Substitutions in a minibinder against flagellar protein FlgN

The target is flagellar protein FlgN from Methylocystaceae, possibly a single domain of it: MSGTPFRSDHAQEARRAAFVGCVDRLTRLIERETEALRSRANVDFEDFNARKTHALLEFSRASRAYAAPRSSAIEAKVELLRATLVENGKLLERRLRAMREIAGIMICTIEMAESDGTYSTRASVER

The starting binder has 63 residues: MRVDATVRVGDETYEFEVDEENPEDFLDVVDNYPDDAEITVPPDSIAGFSFLFLLALEREIAN

Backbone model:
Amino acid sequence: MSGTPFRSDHAQEARRAAFVGCVDRLTRLIERETEALRSRANVDFEDFNARKTHALLEFSRASRAYAAPRSSAIEAKVELLRATLVENGKLLERRLRAMREIAGIMICTIEMAESDGTYSTRASVER
Amino acid sequence: MRVDATVRVGDETYEFEVDEENPEDFLDVVDNYPDDAEITVPPDSIAGFSFLFLLALEREIAN
């Protein structure tokens, strides 16, 4: 009997802290990748993607476990994460479009007798 | 944008072609994932992972 109702309060606070921690860690991870995209030609995408997979799964679990209405402070953190992901996604899309254009040129050069240097790298990447 | 994605959940494997128009099958699996779920994309679609990630996050935020 003792502790059960009040342990519920502690359990909810622990779930809140876990959710906020997941949001903060995910935001920092995405910011690190974004900075790497801006400053380095070679980014270890496999390492970042492994970390992002883990973080997404933890976030989804923490979001479901924390069923309370989000305070305005928490909503601000979630909105910051959202904005961070949108910017990161734009930079990733641009980097990978460029990588796909280079890969497409290499594949055409290797596989095809077509050595028409007038084709651009843009056709197969879209636009 | 279209991304080939594989989600491994325990002994089960789900394969999807995901785009902005048809995210639901992929997101439904992610919504019900166990602790050991894994999401992978082909090597030539590494930025596609961030696209899938953004789709999943947008759904969580919209709730």
């Amino acid at each position: 009997m003792s502790g059960t109702p009040f342990r519920s309060d502690h359990a909810q606070e622990a779930r809140r802290a876990a959710f906020v921690g997941c949001v903060d860690r995910l935001t920092r991870l995405i910011e690190r990748e974004t900075e790497a995209l801006r400053s380095r030609a070679n980014v270890d995408f496999e390492d970042f993607n492994a970390r992002k997979t883990h973080a997404l799964l933890e976030f989804s679990r923490a979001s479901r476990a924390y069923a309370a209405p989000r305070s305005s402070a928490i909503e601000a953190k979630v909105e910051l994460l959202r904005a961070t992901l949108v910017e990161n996604g734009k930079l990733l899309e641009r980097r990978l479009r460029a990588m796909r254009e280079i890969a497409g040129i290499m594949i055409c050069t290797i596989e095809m007798a077509e050595s028409d240097g007038t084709y651009s790298t843009r056709a197969s990447v879209e636009r | 944008m279209r991304v080939d994605a594989t989600v491994r959940v325990g002994d089960e494997t789900y394969e999807f072609e995901v785009d902005e128009e048809n995210p639901e099958d992929f997101l439904d699996v992610v919504d019900n994932y166990p602790d050991d779920a894994e999401i992978t994309v082909p090597p030539d679609s590494i930025a596609g992972f961030s696209f899938l990630f953004l789709l999943a996050l947008e759904r969580e935020i919209a709730n």

All structures and outcomes here come from computer prediction, and none is measured in an assay.

The first variant changes the binder from D to M at position 44, in a loop, and from A to Y at position 47, in helix 2. It is a poorer predicted binder than its parent, the starting design. The pair removes a negative charge and adds bulk, but neither design is placed reliably on FlgN, so no contact explains the difference.

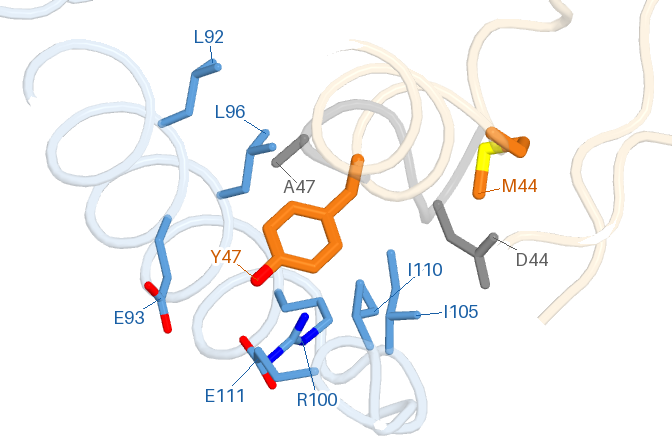
D to M at 44 and A to Y at 47 near target L92, E93 and L96, with old side chains gray, new ones orange and target residues blue. Only one of the repeated predictions is pictured each time, with dashes for its possible hydrogen bonds; some don't hold up in repeat predictions, and the text doesn't count them.

Substituting I to S at position 61, late in helix 2, is predicted to impair binding. A branched hydrocarbon gives way to a small polar group. The binding arrangement is uncertain both before and after, which leaves the cause open.

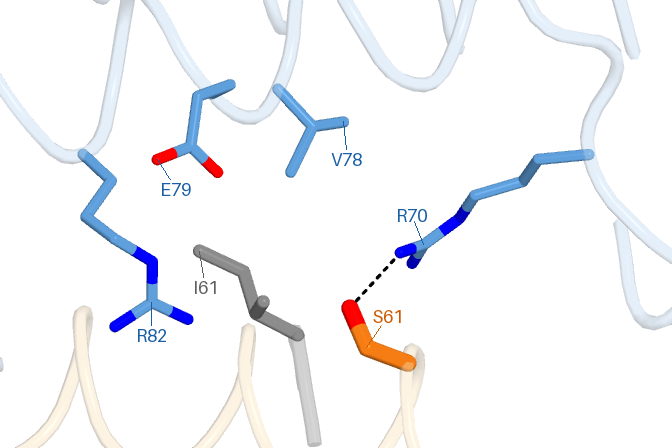
I to S at 61, with target R70, V78, E79 and R82.

With F to A at position 53 and E to Q at position 58, the binder underperforms in silico. Helix 2 loses an aromatic ring and a negative charge together, and without a dependable model of the complex neither loss can be singled out.

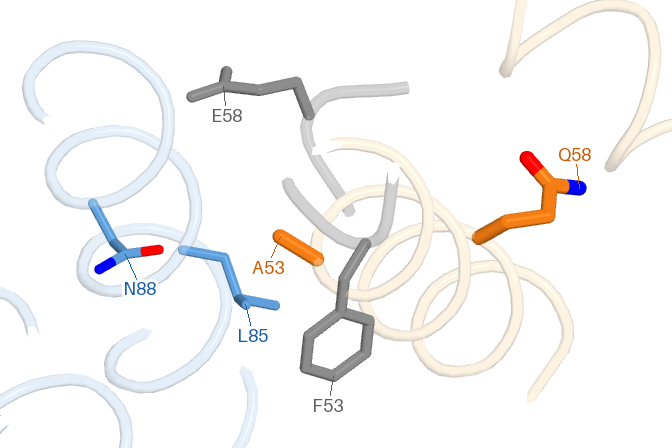
F to A at 53 and E to Q at 58 near target L85 and N88, with the parent laid onto the new pose.

The modelled interaction gets weaker with D to N at position 35. This loop residue keeps nearly the same shape while losing its charge, so the charge may matter, although there are no trustworthy contacts to show how.

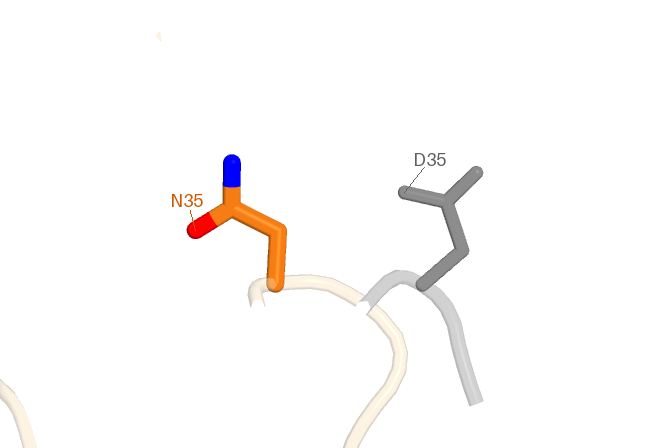
D to N at 35, with the parent laid onto the new pose and no target residue close enough to draw.

A variant with F to R at position 53 is expected to be a weaker binder. Its placement is again unresolved. One possible reading is that this helix 2 site prefers a hydrophobic side chain to a long, charged one. The starting design remains the parent.

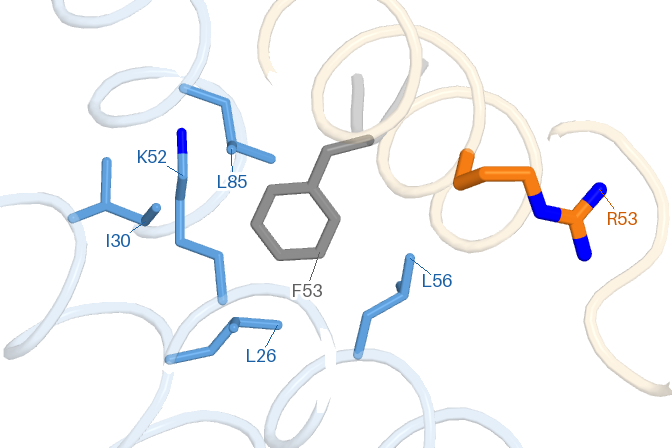
F to R at 53, with target L26, I30, K52, L56 and L85.

Combining E to I at position 21 with F to P at position 49 is predicted to improve binding. The binder now takes a defined position, with P49 in helix 2 resting against target N49 and the loop residue I21 just grazing target E93. Proline can suit the first turn of a helix, and removing the acid at 21 may ease repulsion from target E93, but either substitution could be responsible. Both are carried into the new parent.

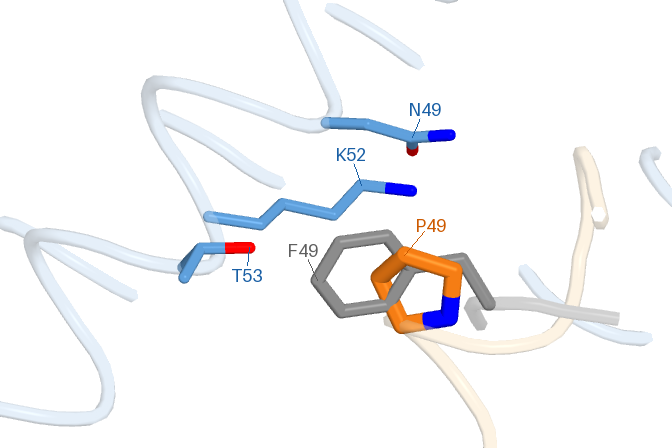
F to P at 49, with target N49, K52 and T53.

Changing I to L at position 46 gives a poorer predicted binder. In the parent, this loop isoleucine lies against target F45 and L96, while its backbone hydrogen-bonds to target N49. With leucine, the complex is no longer well defined. The two side chains match in size and are similarly hydrophobic, which suggests that the point of branching matters, perhaps in shaping the loop.

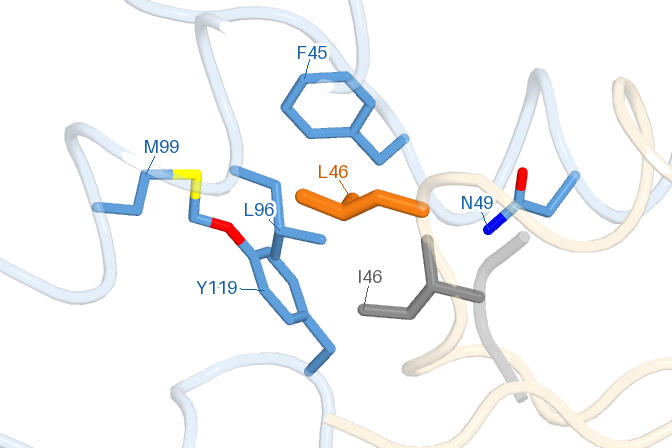
I to L at 46, with target F45, N49, L96 and M99.

The substitution I to N at position 21 underperforms in silico. I21 makes only a glancing contact with target E93, yet the polar amide leaves the binder without a reliable placement. So light a contact does little to explain the result. The parent keeps I21.

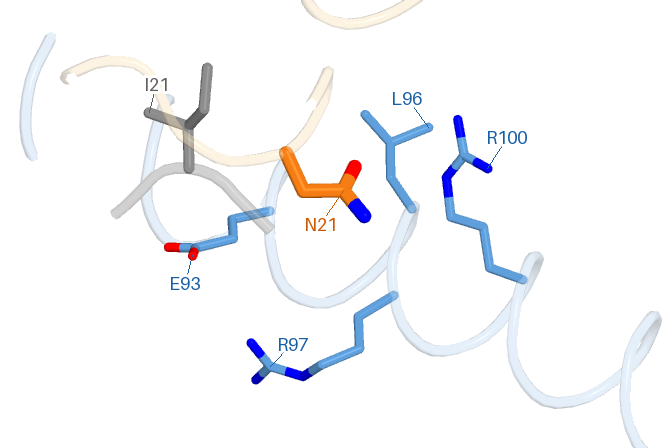
I to N at 21, with target E93, L96, R97 and R100.

With Y to H at position 33, the modelled interaction gets much stronger. The loop tyrosine has no consistent target contact, and the smaller histidine only brushes target R64, but the binder as a whole shifts. Binder M1 now meets target E93, F26 meets target L56, and P34 meets target S60. Hydrogen bonds are lost between the I46 backbone and target N49, and between E60 and target S63. The benefit probably comes from this reseating more than from any contact of the histidine itself. This variant becomes the parent.

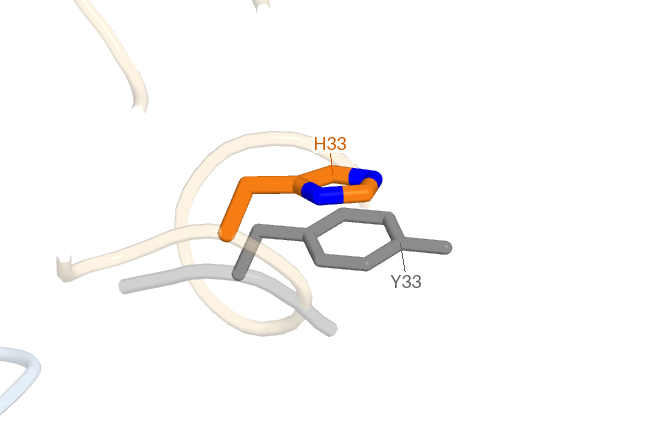
Y to H at 33, with the parent laid onto the new pose and no target residue within drawing range.

Pairing F to L at position 26 with F to L at position 53 makes a far poorer predicted binder. In helix 1, F26 leans on target L56, whereas leucine there finds no lasting partner. At 53, leucine keeps target L26, L56 and L85 and trades target A55 and F59 for K52. Binder L52 and A56 gain packing on target L56 and F59 respectively, but M1, P34 and D35 lose theirs on target E93, S60 and R61. Looser loop contacts may account for the drop, though this variant alone cannot separate the substitutions.

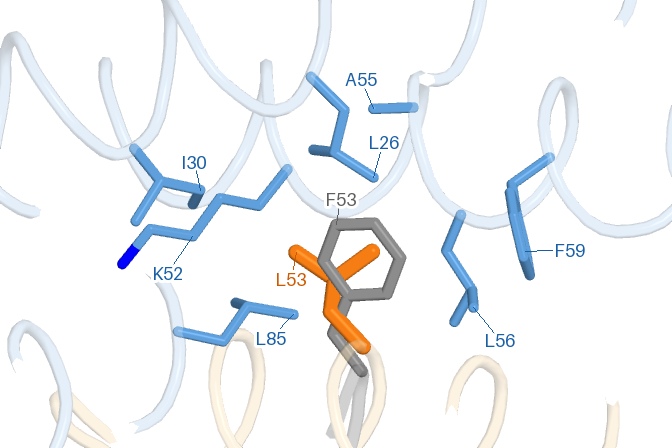
F to L at 53, with target L26, K52, A55, L56, F59 and L85.

Together, I to L at position 46 and F to D at position 53 are predicted to impair binding severely. The parent sets I46 against target F45 and L96, and F53 among target L26, A55, L56, F59 and L85, while the variant has no settled arrangement. Burying a carboxylate among those nonpolar residues would probably be costly. Leucine at 46 is also unfavorable in an earlier parent, so both may contribute.

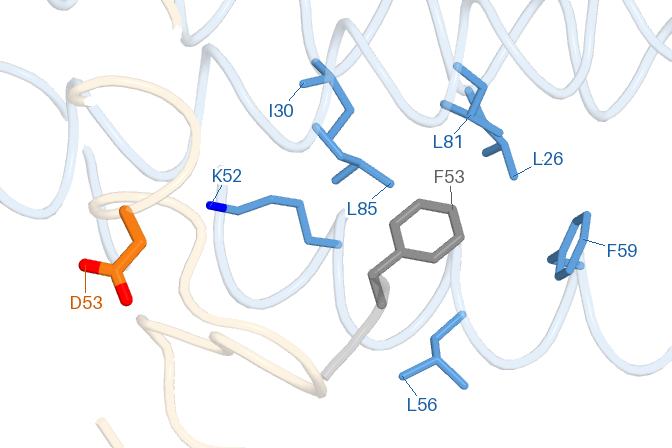
F to D at 53 among target L26, L56, F59 and L85, with the variant laid onto the parent's pose.

The variant with I to S at position 39 is expected to be a much weaker binder. From strand 3, I39 reaches target T53, L56 and L57. Serine is probably too short and polar to cover this largely hydrophobic patch, and the binder's position becomes uncertain.

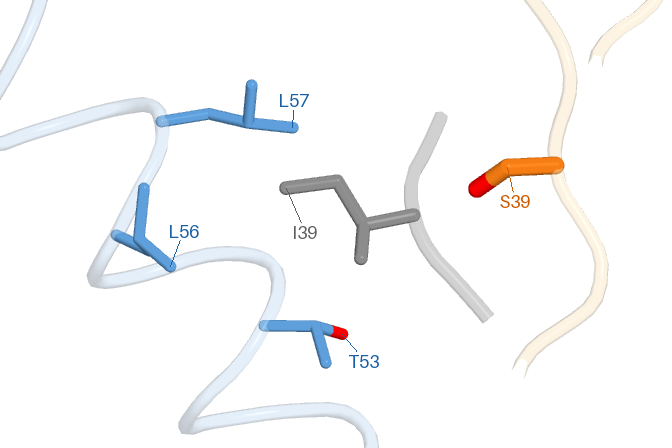
I to S at 39 beside target T53, L56 and L57, with the variant laid onto the parent's pose.

A binder carrying M to G at position 1 and I to E at position 61 underperforms in silico by a wide margin. In the parent, M1 touches target E93, and I61 sits against target V78 and R82. The variant cannot be placed with confidence. Glycine removes the first side chain altogether, while glutamate brings charge toward a valine, a cost that the nearby arginine may not repay. Their separate shares are unknown.

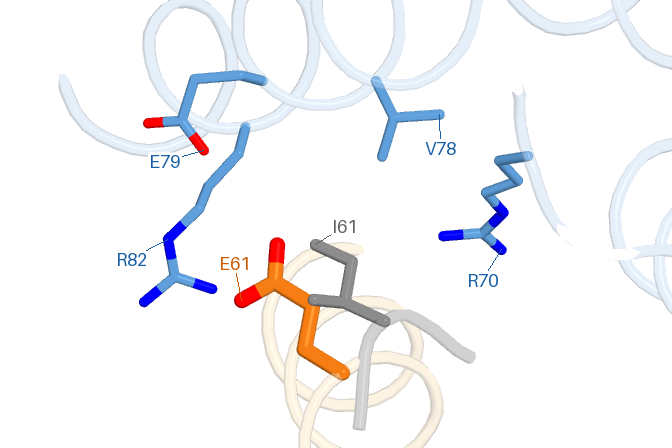
I to E at 61, with target R70, V78, E79 and R82.

The modelled interaction gets far weaker with P to I at position 34. This loop proline nestles against target S60, R61 and R64, and its backbone hydrogen-bonds to target R61. No dependable complex emerges with isoleucine. Proline's ring restricts the backbone and may hold the loop in a shape that a hydrophobic side chain alone cannot maintain.

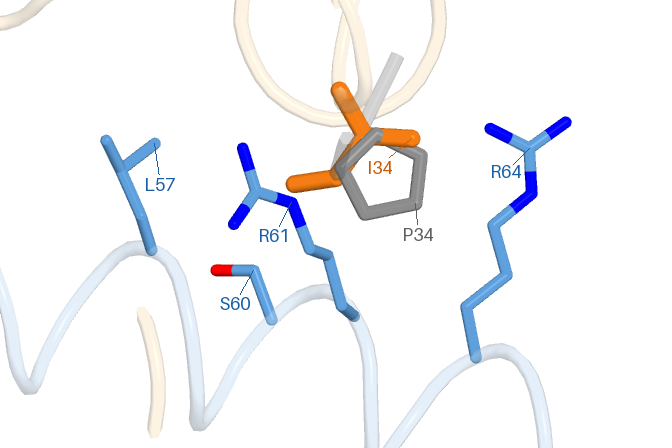
P to I at 34, with target L57, S60, R61 and R64.

Substituting L to V at position 52 and L to E at position 57, both in helix 2, yields a much poorer predicted binder. Binder L52 only skims target L56, whereas binder L57 fits against target F59, L81 and R82. The variant loses its defined placement. A charge in the mostly nonpolar surroundings of position 57 seems the likelier cause, although it is not tested alone.

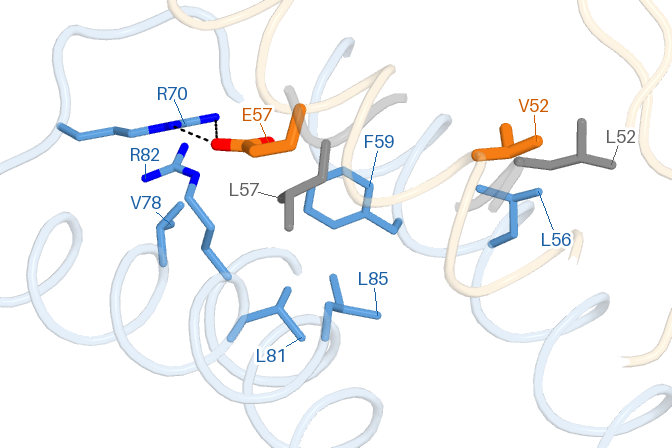
L to V at 52 and L to E at 57, with target L56, F59, L81 and R82.

On its own, F to L at position 53 outperforms the parent in silico. Leucine retains target L26, L56 and L85, gives up target A55 and F59, and adds target K52. Along helix 2, L54 gains packing on target L85, L57 gains target V78, and the I61 backbone forms a hydrogen bond to target R70, while A56 leaves target L56. A smaller side chain that is still hydrophobic may let the helix settle more closely. The result also implicates leucine at 26, alone or in combination, in the earlier loss with both phenylalanines replaced. L53 is carried into the new parent.

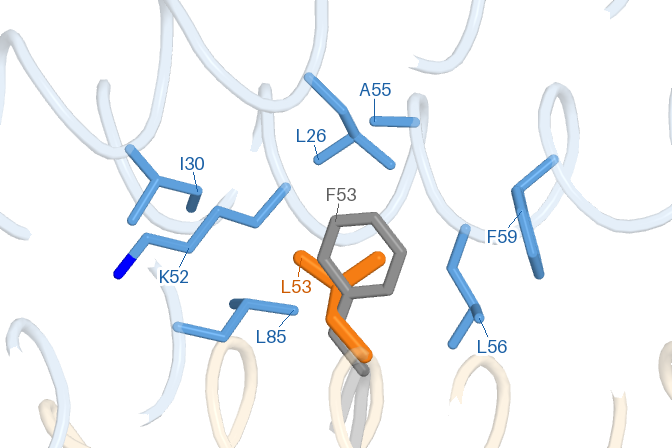
F to L at 53, with target L26, I30, K52, L56, F59 and L85.

Changing I to V at position 39 leaves predicted binding about the same. Valine keeps target T53 and L57, loses target L56, and adds a backbone hydrogen bond to target T53. Unlike serine, it preserves a branched nonpolar surface, which appears to be enough here. The parent retains I39.

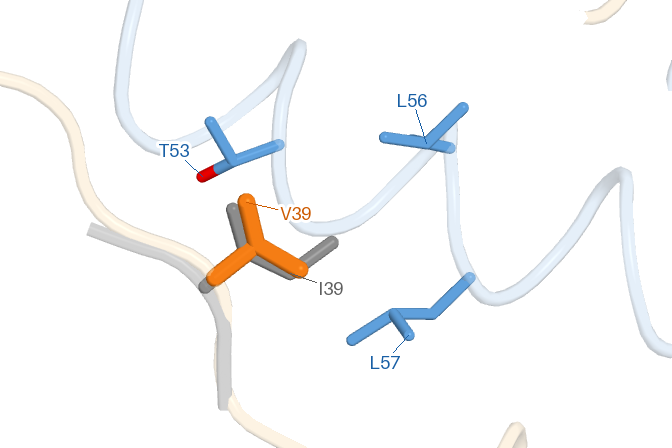
I to V at 39, with target T53, L56 and L57.

The substitution A to F at position 37 is predicted to impair binding greatly. The loop alanine lightly touches target L57, and the much larger phenylalanine finds no stable contact. Binder D31 loses its hydrogen bonds to target S60 and R64, and the P34 backbone loses its bond to target R61. The ring may displace this stretch of the binder while offering no packing in return.

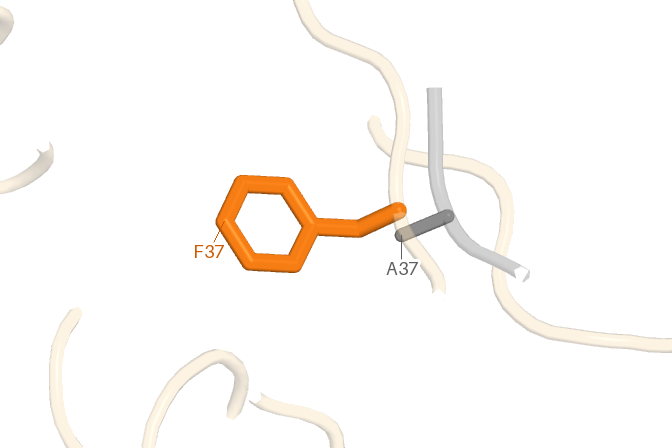
A to F at 37, with the parent laid onto the new pose and no target residue near enough to show.

With N to D at position 32, in helix 1, the design is expected to be a far weaker binder. N32 has a marginal contact with target R64, and aspartate does not hold it despite the complementary charge. Binder F26 leaves target L56, and D31 loses its hydrogen bonds to target S60 and R64. New hydrogen bonds from the I46 backbone to target N49 and from E60 to target S63, along with L52 packing on target L56, apparently do not compensate. A further acid beside D31 may unsettle the end of the helix.

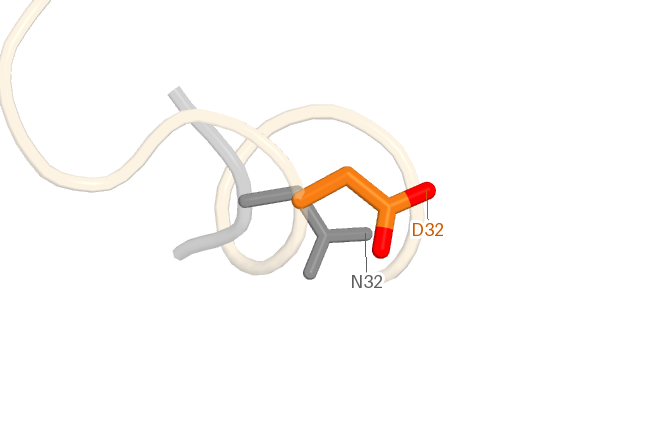
N to D at 32, with the parent laid onto the new pose and no target residue close enough to draw.

The best design overall carries E to I at position 21, Y to H at position 33, F to P at position 49 and F to L at position 53. It is a far better predicted binder than the start and has a confidently modelled interface.

Its sequence is: MRVDATVRVGDETYEFEVDEINPEDFLDVVDNHPDDAEITVPPDSIAGPSFLLLLALEREIAN

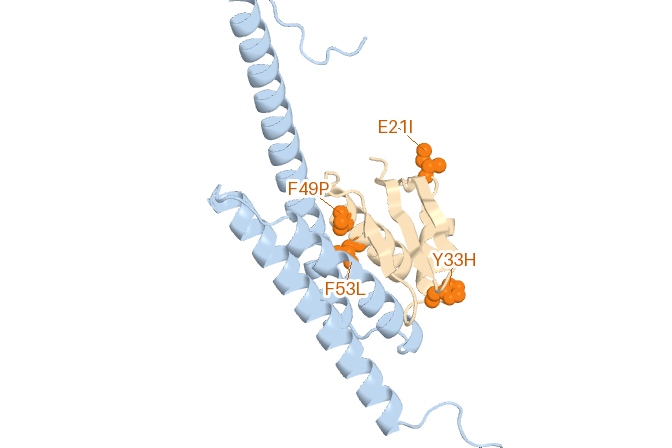
The whole final complex, with the target pale blue, the binder pale orange and side chains that differ from the start as orange spheres.

Against FlgN, the predictions favor a hydrophobic face on helix 2. Binder L53, L54, L57 and I61 cover a surface that includes target L26, L56, F59, V78, L81 and L85, and leucine is the best of the residues tried at 53. Nearby, the models favor isoleucine at 46 against target F45 and L96, and isoleucine or valine at 39 against target T53 and L57. P49, introduced together with I21, rests on target N49, K52 and T53. Polar contacts border this packing: binder S50 hydrogen-bonds to target K52 and N88, and binder D35, E58 and E60 form salt bridges with target R61, R82 and R70 respectively.

The predictions also favor preserving helix 1 and the following loop, with an aromatic F26 on target L56, D31 hydrogen-bonded to target S60 and R64, a neutral N32, histidine at 33, proline at 34 and a small residue at 37. They argue against charged or small polar side chains at the hydrophobic positions, against extra bulk at 37, and against adding an acid merely because a target arginine lies close by.